Substitutions at the interface of an antibody Fv with a Streptomyces phosphopantetheine-binding protein

The target was a phosphopantetheine-binding protein from Streptomyces: MPVDGTTAAEAVLAAFKDVTGDTAPRGLDTLPQDVGEWTSLAHVRLVHAIEQQLGCELPERFLAVGPSLGELAAAAGTGGGTA

The starting binder was an antibody Fv: VH: QVQLPESGPRLVKPSETLSLTCSVSGESSGSRIYSWTWIRQHPGKGLEWIGNIENDGRTAYSPSLKTRLTISIDTSKNQFYLRLNSATAADTAVYYCARIAIILRGRRRYIIGMDVWGQGTTVTVSS VL: DIVMTQSPLSLPVTPGEPASISCRSSQSFLDRIRNVYIDWYLQKPGQSPQLLIYLVSNRASGVPDRFSGSGSGTYFTLKISRVEAEDVGVYYCMQDMHQPPTFGQGTKVEIK

The two are predicted to dock like this:
């Protein structure tokens, strides 16, 4: 079931705050280098939170630190490969 | 085979800096991603997370210790360090270093938890 | 911070009998989140803690199958199907879902 970009954006920003304890300083443009607490551990938790909250499965290229929050939201909004 | 011995002074005076080293030995490298963690255990009490550091220097700190706390890493020496400024008697504890591993299982990554621990070192903060 | 509350704090056991330790979190780890990072550690007398269970129910390498974990929401359980003398020590649950990671206060298991 696809999730629109607006709904996915809200979920990603909320998950980021929960996982890192930090509000994304550049919103959806936030990159890993913008936030010190966006570690590899945090990214695993973030991906799990996004996938479970939105009922999706992110493509492999998003499972490692690198993408912006906006890129994660866009990938989640395309339906990610779960039912 | 991975060992994480802790070292440093066992007695620290109040207001001074508590400094510890964790030396990583054995075959800890590979394709896995690791987080290097400090944990402490107060006398007669449970476990408290202090913070962790990854090989690229990124850290996460306990909010209660953050203003006094620095964790650093020297990958060329296979060591990571704990520095806790302005020590008080409340910092008296057994300090452990530990390793957290991230594994790839299928296409998904999972955190295993603290799968390797050091033997612990007792630090007493006292006049 | 998420508070993890263990019960009981002291658990005298008879070898061969089952034992159960509970851990309750101050926040629910949402219904939709199945990959919940709840770990269980055992600290045997005079030793460092050792990992028993990760992700609620997965046994760490080398951990006997008499140990099992379960739970969801706010309530998590470690069970020992048949206690052995070597199982004595202090058991800690830990959450690693929200920064900072936090431990329960510990359950001391001892032979009565």
């Amino acid at each position: 079931m696809p999730v629109d970009g607006t709904t996915a954006a809200e979920a990603v920003l909320a998950a980021f705050k929960d996982v890192t304890g930090d509000t994304a300083p550049r919103g959806l443009d936030t990159l890993p280098q913008d936030v010190g607490e966006w570690t590899s551990l945090a990214h695993v938790r973030l991906v799990h939170a996004i996938e479970q909250q939105l009922g999706c499965e992110l493509p492999e290229r998003f499972l490692a630190v690198g993408p912006s929050l906006g890129e994660l939201a866009a990938a989640a909004g395309t339906g990610g490969g779960t039912a | 085979q991975v060992q994480l011995p802790e070292s440093g002074p066992r007695l620290v005076k109040p207001s001074e800096t508590l400094s510890l080293t964790c030396s990583v030995s054995g075959e800890s490298s590979g394709s896995r991603i690791y987080s290097w963690t400090w944990i402490r255990q107060h006398p007669g009490k449970g476990l408290e997370w202090i913070g962790n550091i990854e090989n690229d220097g990124r850290t996460a700190y306990s909010p209660s210790l953050k203003t006094r706390l620095t964790i650093s890493i020297d990958t060329s020496k296979n060591q990571f360090y704990l520095r806790l400024n302005s020590a008080t008697a409340a910092d008296t504890a057994v300090y452990y270093c530990a390793r957290i591993a991230i594994i790839l299982r299928g296409r998904r990554r999972y955190i295993i938890g603290m799968d390797v621990w050091g033997q612990g070192t007792t630090v007493t903060v006292s006049s | 911070d998420i508070v993890m509350t263990q019960s009981p704090l002291s658990l005298p056991v008879t070898p061969g009998e089952p034992a159960s330790i509970s851990c309750r979190s101050s926040q629910s780890f949402l219904d939709r989140i199945r990959n919940v990072y709840i770990d269980w550690y055992l600290q045997k007398p005079g030793q460092s803690p050792q990992l028993l269970i990760y992700l609620v129910s997965n046994r760490a390498s080398g951990v006997p199958d008499r140990f099992s974990g379960s739970g969801s929401g706010t309530y998590f359980t470690l069970k020992i199907s048949r206690v052995e003398a070597e199982d004595v020590g202090v058991y800690y649950c830990m959450q690693d879902m929200h920064q900072p990671p936090t431990f329960g206060q510990g359950t001391k298991v001892e032979i009565k």

All structures and effects on binding described here were inferred by computation, and none was observed experimentally. Numbering runs sequentially along each chain. Binder residues are marked VH or VL, and unmarked residues belong to the target.

The site centred on the target helix running from Ser40 to Gln53. In the starting design, CDR-H2 met the beginning of this helix and the preceding loop, while CDR-H3 covered the hydrophobic Leu41 and Val44. The VL loops lay against Arg45, His48 and Gln52 and reached Asp18 on another helix. Each variant was compared with the baseline, the best design up to that point.

1. VH I102R/Y110S altered CDR-H3, where VH Ile102 had rested on Ser40, Leu41 and Val44 and VH Tyr110 had grazed Val44. Predicted affinity fell sharply, and the starting design remained the baseline. The arginine hydrogen-bonded to Ser40 and kept Leu41 but lost Val44, and the serine made no lasting contact. A charge probably suited this hydrophobic patch poorly, although the two substitutions were not separated.

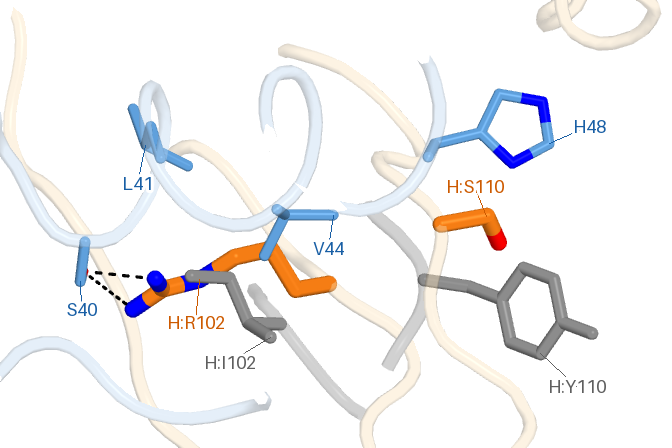
VH I102R/Y110S, with old side chains in gray, new ones in orange and target Ser40, Leu41, Val44 and His48 in blue. Here and below, any dashes link polar atoms that lie close in one sampled model; the text counts only contacts that most of the models share.

2. VH R109Y/VL R32Y replaced two arginines. VH Arg109 had lain against Val44 and Ala64, while VL Arg32 had only skimmed Gln52 to Gly55. The variant ranked better and became the baseline. VH Tyr109 packed against Val44 and Leu63, and VL Tyr32 against Ala49 and Gln52, with a hydrogen bond to Gln53. Aromatic rings plausibly covered these surfaces better than flexible, charged chains, but either substitution could have supplied the gain.

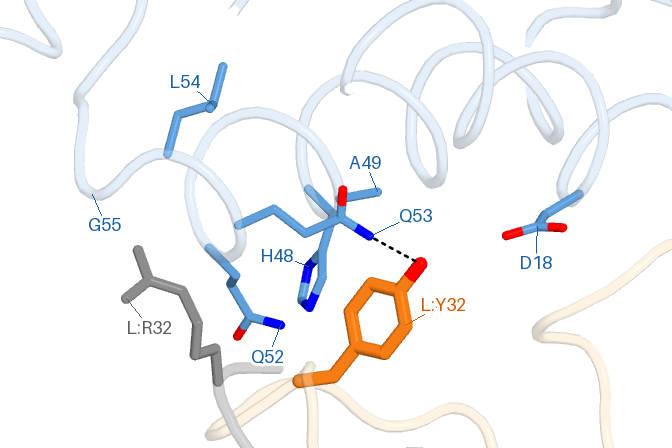
VL R32Y beside target Ala49, Gln52, Gln53 and their neighbours.

3. In VH E54L/VL N35Y, the original VH Glu54 had contacted Thr39 and hydrogen-bonded to the Ser40 side chain and the backbone of Ser40 and Leu41. VL Asn35 had touched His48. The pair was predicted to be damaging and was dropped. The tyrosine added packing and a backbone-mediated hydrogen bond with Gln52, but the leucine merely rested on Thr39 and Ser40. Loss of the glutamate's hydrogen bonds was the likelier cause.

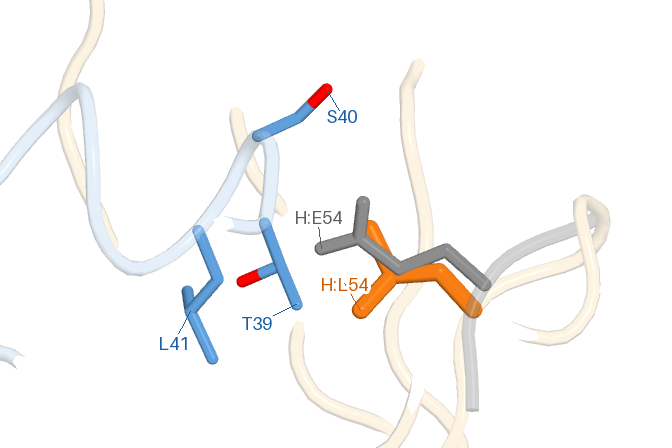
VH E54L with target Thr39, Ser40 and Leu41.

4. VL N35H changed only the asparagine lying against His48. The variant ranked about the same, so the baseline stood. Histidine retained His48 and added a hydrogen bond to Gln52, which may have been worth little more than the bonds to water it replaced.

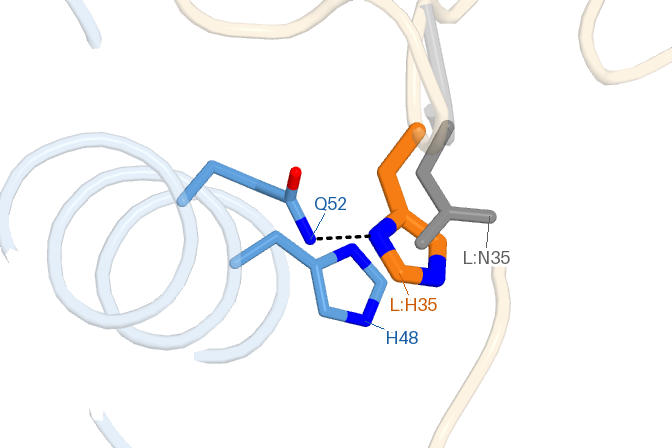
VL N35H near target His48 and Gln52.

5. VL D31R/Y37F modified CDR-L1, where VL Asp31 had brushed Gln52 and VL Tyr37, in this baseline, had leaned on Arg45. The variant was predicted to bind more tightly, and both substitutions were carried forward. VL Arg31 formed a salt bridge with Asp18, and VL Phe37 contacted both Arg45 and His48. Elsewhere, VL Met97 reached His48 and Ala49 and VH Arg107 reached Glu60, although VL Tyr32 lost its bond to Gln53. Charge complementarity and closer packing may both have contributed.

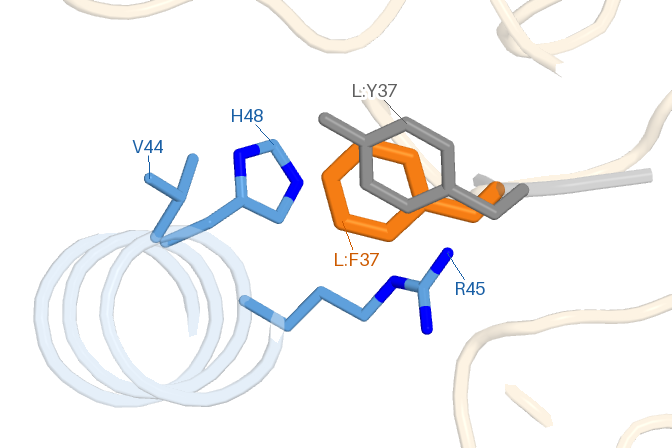
VL Y37F beside target Val44, Arg45 and His48.

6. VH Y109G removed the ring that had covered Val44 and Leu63. Predicted affinity fell, and the tyrosine was retained. Glycine scarcely reached Val44, and some VL packing against Gln52 and Arg45 also disappeared. This single substitution suggested that the patch needed a bulky side chain, though glycine may also have loosened the loop.

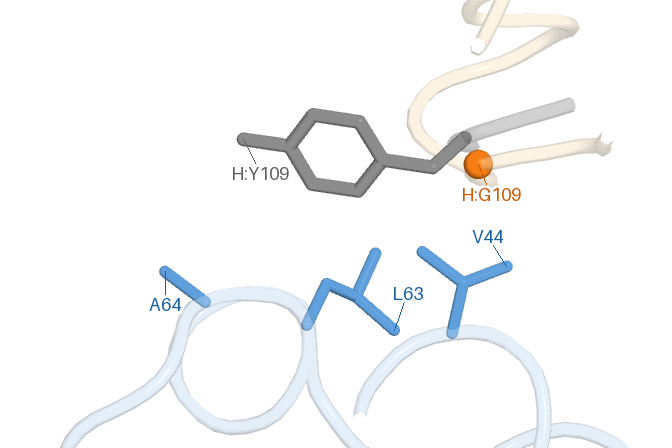
VH Y109G with target Val44, Leu63 and Ala64.

7. VH E54Q/Y109K exchanged the glutamate bonded to Ser40 and Leu41 and the tyrosine over Val44 and Leu63. The variant was expected to be a much weaker binder and was set aside. Glutamine bonded to the Ser40 side chain but not to the backbone, and lysine touched Val44 but not Leu63. Both losses probably mattered, and new bonds from VL Tyr32 and VL His98 to Asp18 did not compensate.

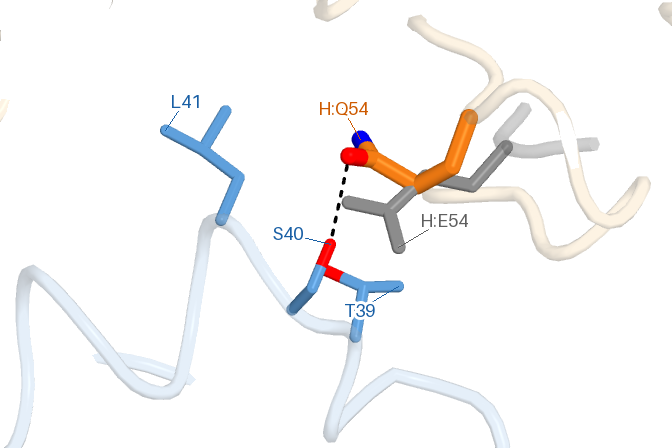
VH E54Q next to target Thr39, Ser40 and Leu41.

8. In VH R58E/I102L, the arginine had touched Thr39 and hydrogen-bonded to the backbone of Pro32, Val35 and Trp38, and the isoleucine had contacted Ser40 and Leu41. The variant ranked worse and was not kept. VH Glu58 bonded to Ser40 instead, while VH Glu54 lost its bond to that side chain, and VH Leu102 touched only Leu41. A carboxylate cannot donate hydrogen bonds to backbone carbonyls as arginine does, which could explain the decline, but the leucine may have shared in it.

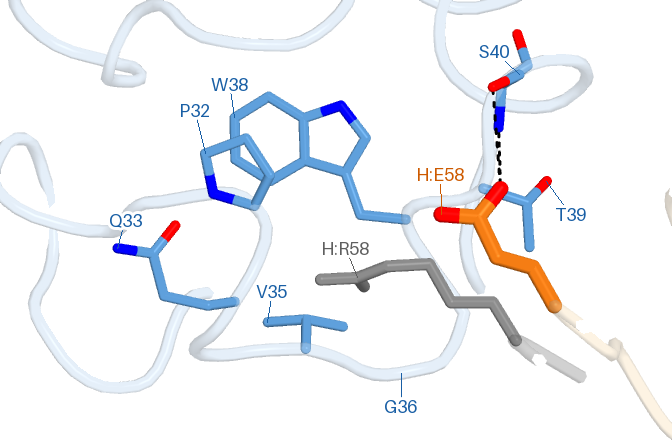
VH R58E among target Pro32, Val35, Trp38, Thr39 and Ser40.

9. VH E54R/Y109E reversed the charge facing Ser40 and Leu41 and put an acid in place of the ring on Val44 and Leu63. It ranked far worse, leaving the baseline unchanged. The complex could not be modelled reliably, so no contacts could be assigned. On chemical grounds alone, both new side chains seemed mismatched to these surfaces.

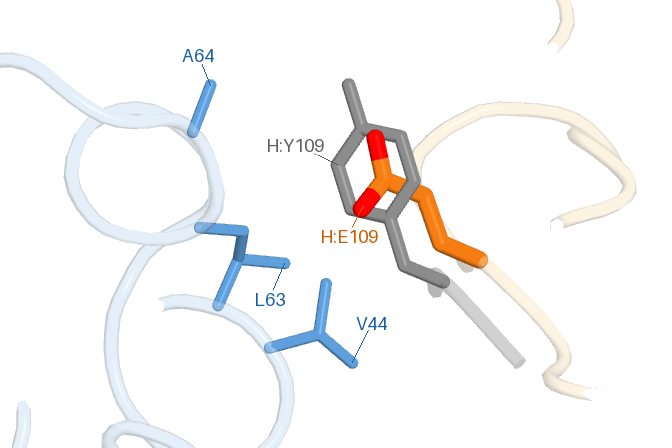
VH Y109E, with the variant overlaid on the baseline's pose, near target Val44, Leu63 and Ala64.

10. VL I33N replaced an isoleucine that had made only glancing contact with Gln52. The substitution was predicted to be advantageous and entered the baseline. The asparagine hydrogen-bonded to the backbone of Gln52, and nearby VL Asn35 gained a bond to its side chain. A small amide apparently suited the polar end of the helix better than a hydrophobic group with little to bury.

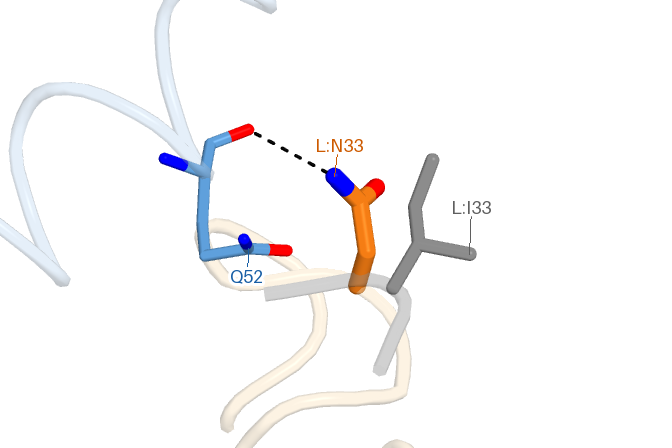
VL I33N beside target Gln52.

11. In VH I111E/VL Q99W, VH Ile111 had packed against Leu41, Val44 and Arg45. VL Gln99 had lain on Val19 and Thr20, with a main-chain hydrogen bond to Asp18. Predicted affinity fell steeply, and neither substitution was adopted. The glutamate formed a salt bridge with Arg45 but lost Val44, while the tryptophan kept the main-chain bond and shifted to Thr20 and Gly21. Burying a charge beside Leu41 probably cost more than the salt bridge returned, although the tryptophan's effect was not isolated.

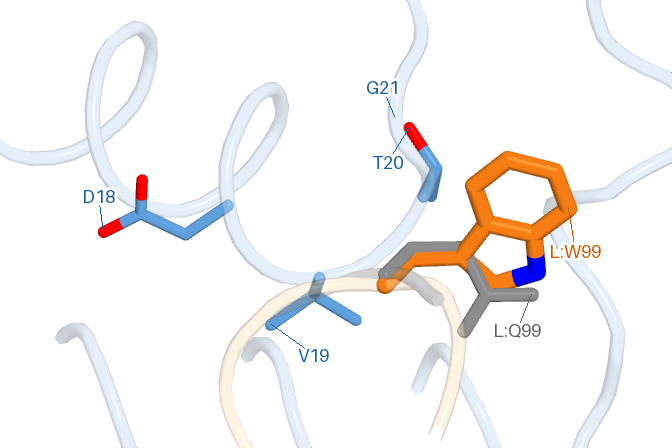
VL Q99W along target Asp18 to Gly21.

12. VL Q99K changed only the glutamine beside Asp18, Val19 and Thr20. It was predicted to be tolerated, with no clear gain, and was not carried forward. Lysine kept the main-chain bond, bonded to the Thr20 backbone and formed a salt bridge with Glu37, which VH Ala60 and VH Tyr61 also engaged. These added contacts did not explain the unchanged ranking.

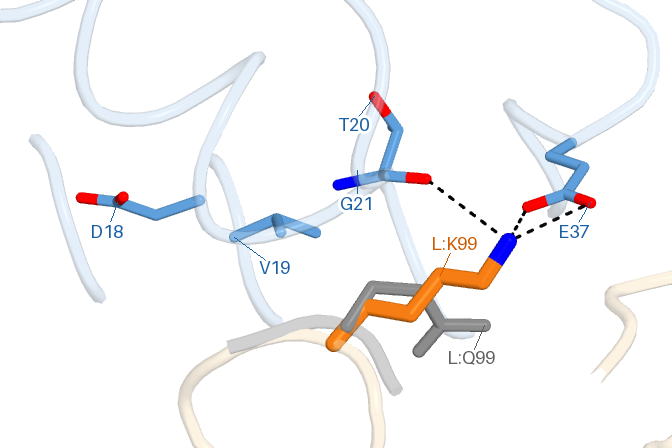
VL Q99K with target Asp18 to Gly21 and Glu37.

13. VH R108S/I111T shortened an arginine that had paired with Glu51 and Glu57 and touched Leu63, along with the isoleucine on Leu41, Val44 and Arg45. The variant was predicted to bind more weakly and was discarded. Serine had no stable contact and threonine retained only Leu41, although VH Arg107 took over the salt bridge to Glu51. Both replacements of VH Ile111 had thus lost Val44, suggesting a need for hydrophobic bulk, but neither was tested alone.

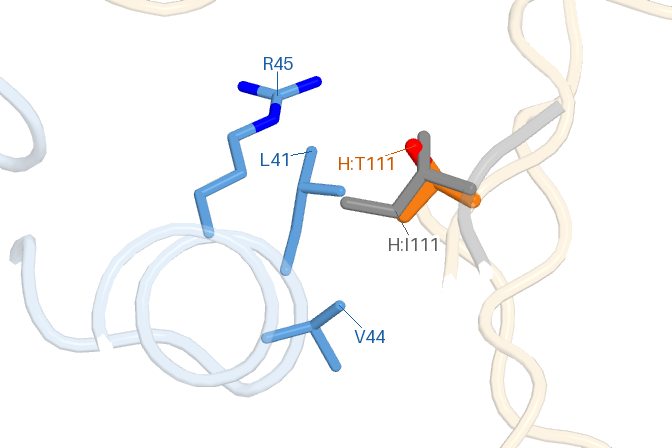
VH I111T near target Leu41, Val44 and Arg45.

14. VH E54Q, on its own, converted the carboxylate bonded to Ser40 and Leu41 into an amide of similar size. Predicted affinity fell, so the glutamate stayed. Glutamine touched Thr39 but made none of the former hydrogen bonds. Backbone NH groups at the start of a helix favor a negatively charged acceptor, a reading consistent with the leucine, glutamine and arginine variants at this position.

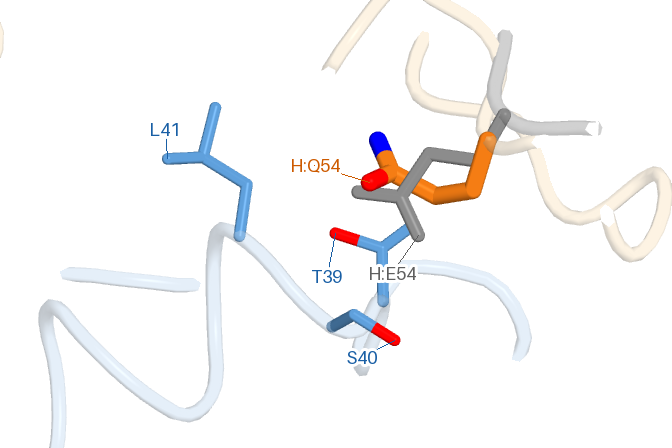
VH E54Q facing target Thr39, Ser40 and Leu41.

15. VL F37H exchanged the ring lying against Arg45 and His48. The variant was expected to be a weaker binder, and the baseline was kept. Histidine held Arg45 but lost His48, and the contacts of VL Tyr32 and VL Asn33 with Gln52 also lapsed. The smaller, more polar ring may have seated CDR-L1 less well.

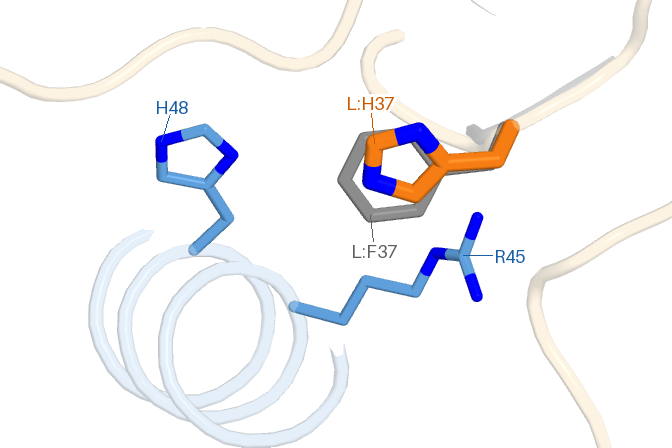
VL F37H beside target Arg45 and His48.

16. VH N52G removed a side chain at the fringe of Leu41. Predicted affinity was essentially unchanged, and the asparagine was left in place. Glycine made no persistent contact, suggesting that this position contributed little.

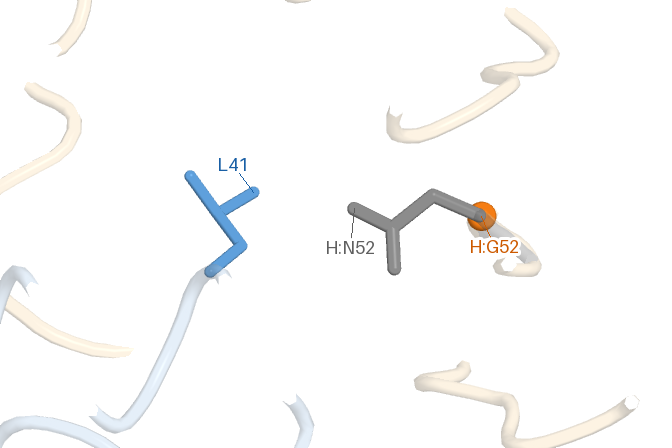
VH N52G near target Leu41.

The best design overall was variant 10, which carried VH R109Y and VL D31R/R32Y/I33N/Y37F. It ranked far better than the starting design, and its interface was predicted with confidence.

Its sequence was: VH: QVQLPESGPRLVKPSETLSLTCSVSGESSGSRIYSWTWIRQHPGKGLEWIGNIENDGRTAYSPSLKTRLTISIDTSKNQFYLRLNSATAADTAVYYCARIAIILRGRRYYIIGMDVWGQGTTVTVSS VL: DIVMTQSPLSLPVTPGEPASISCRSSQSFLRYNRNVFIDWYLQKPGQSPQLLIYLVSNRASGVPDRFSGSGSGTYFTLKISRVEAEDVGVYYCMQDMHQPPTFGQGTKVEIK

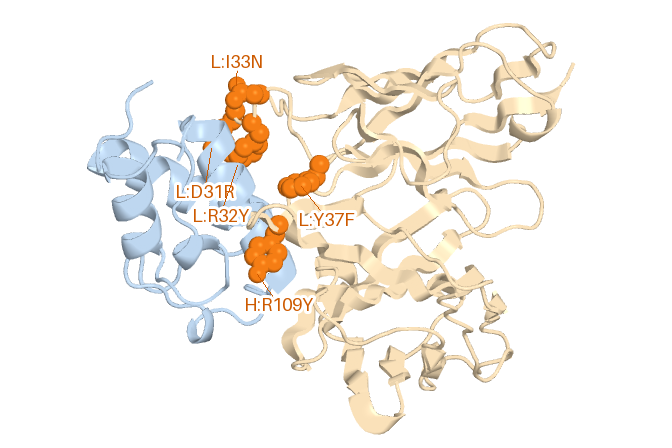
The whole final complex, with the target in pale blue, the binder in pale orange and side chains that differ from the start as orange spheres.

Taken together, the predictions favored a binder with a hydrophobic centre and specific polar contacts at either end of the helix. Single substitutions gave the firmest support to glutamate at VH 54 for Ser40 and Leu41, tyrosine at VH 109 over Val44 and Leu63, phenylalanine at VL 37 against Arg45 and His48, and asparagine at VL 33 beside Gln52. Paired substitutions pointed, less certainly, to isoleucines at VH 102 and VH 111 over Leu41 and Val44, and to tyrosine at VL 32 on Ala49 and Gln52. They likewise supported arginines at VH 58 for the backbone preceding the helix, VH 108 for Glu51 and Glu57, and VL 31 for Asp18. The predictions disfavored charged or small side chains over the hydrophobic centre and any replacement tried for the VH 54 carboxylate, while extra polar contacts at VL 35 or VL 99 brought no clear benefit by themselves.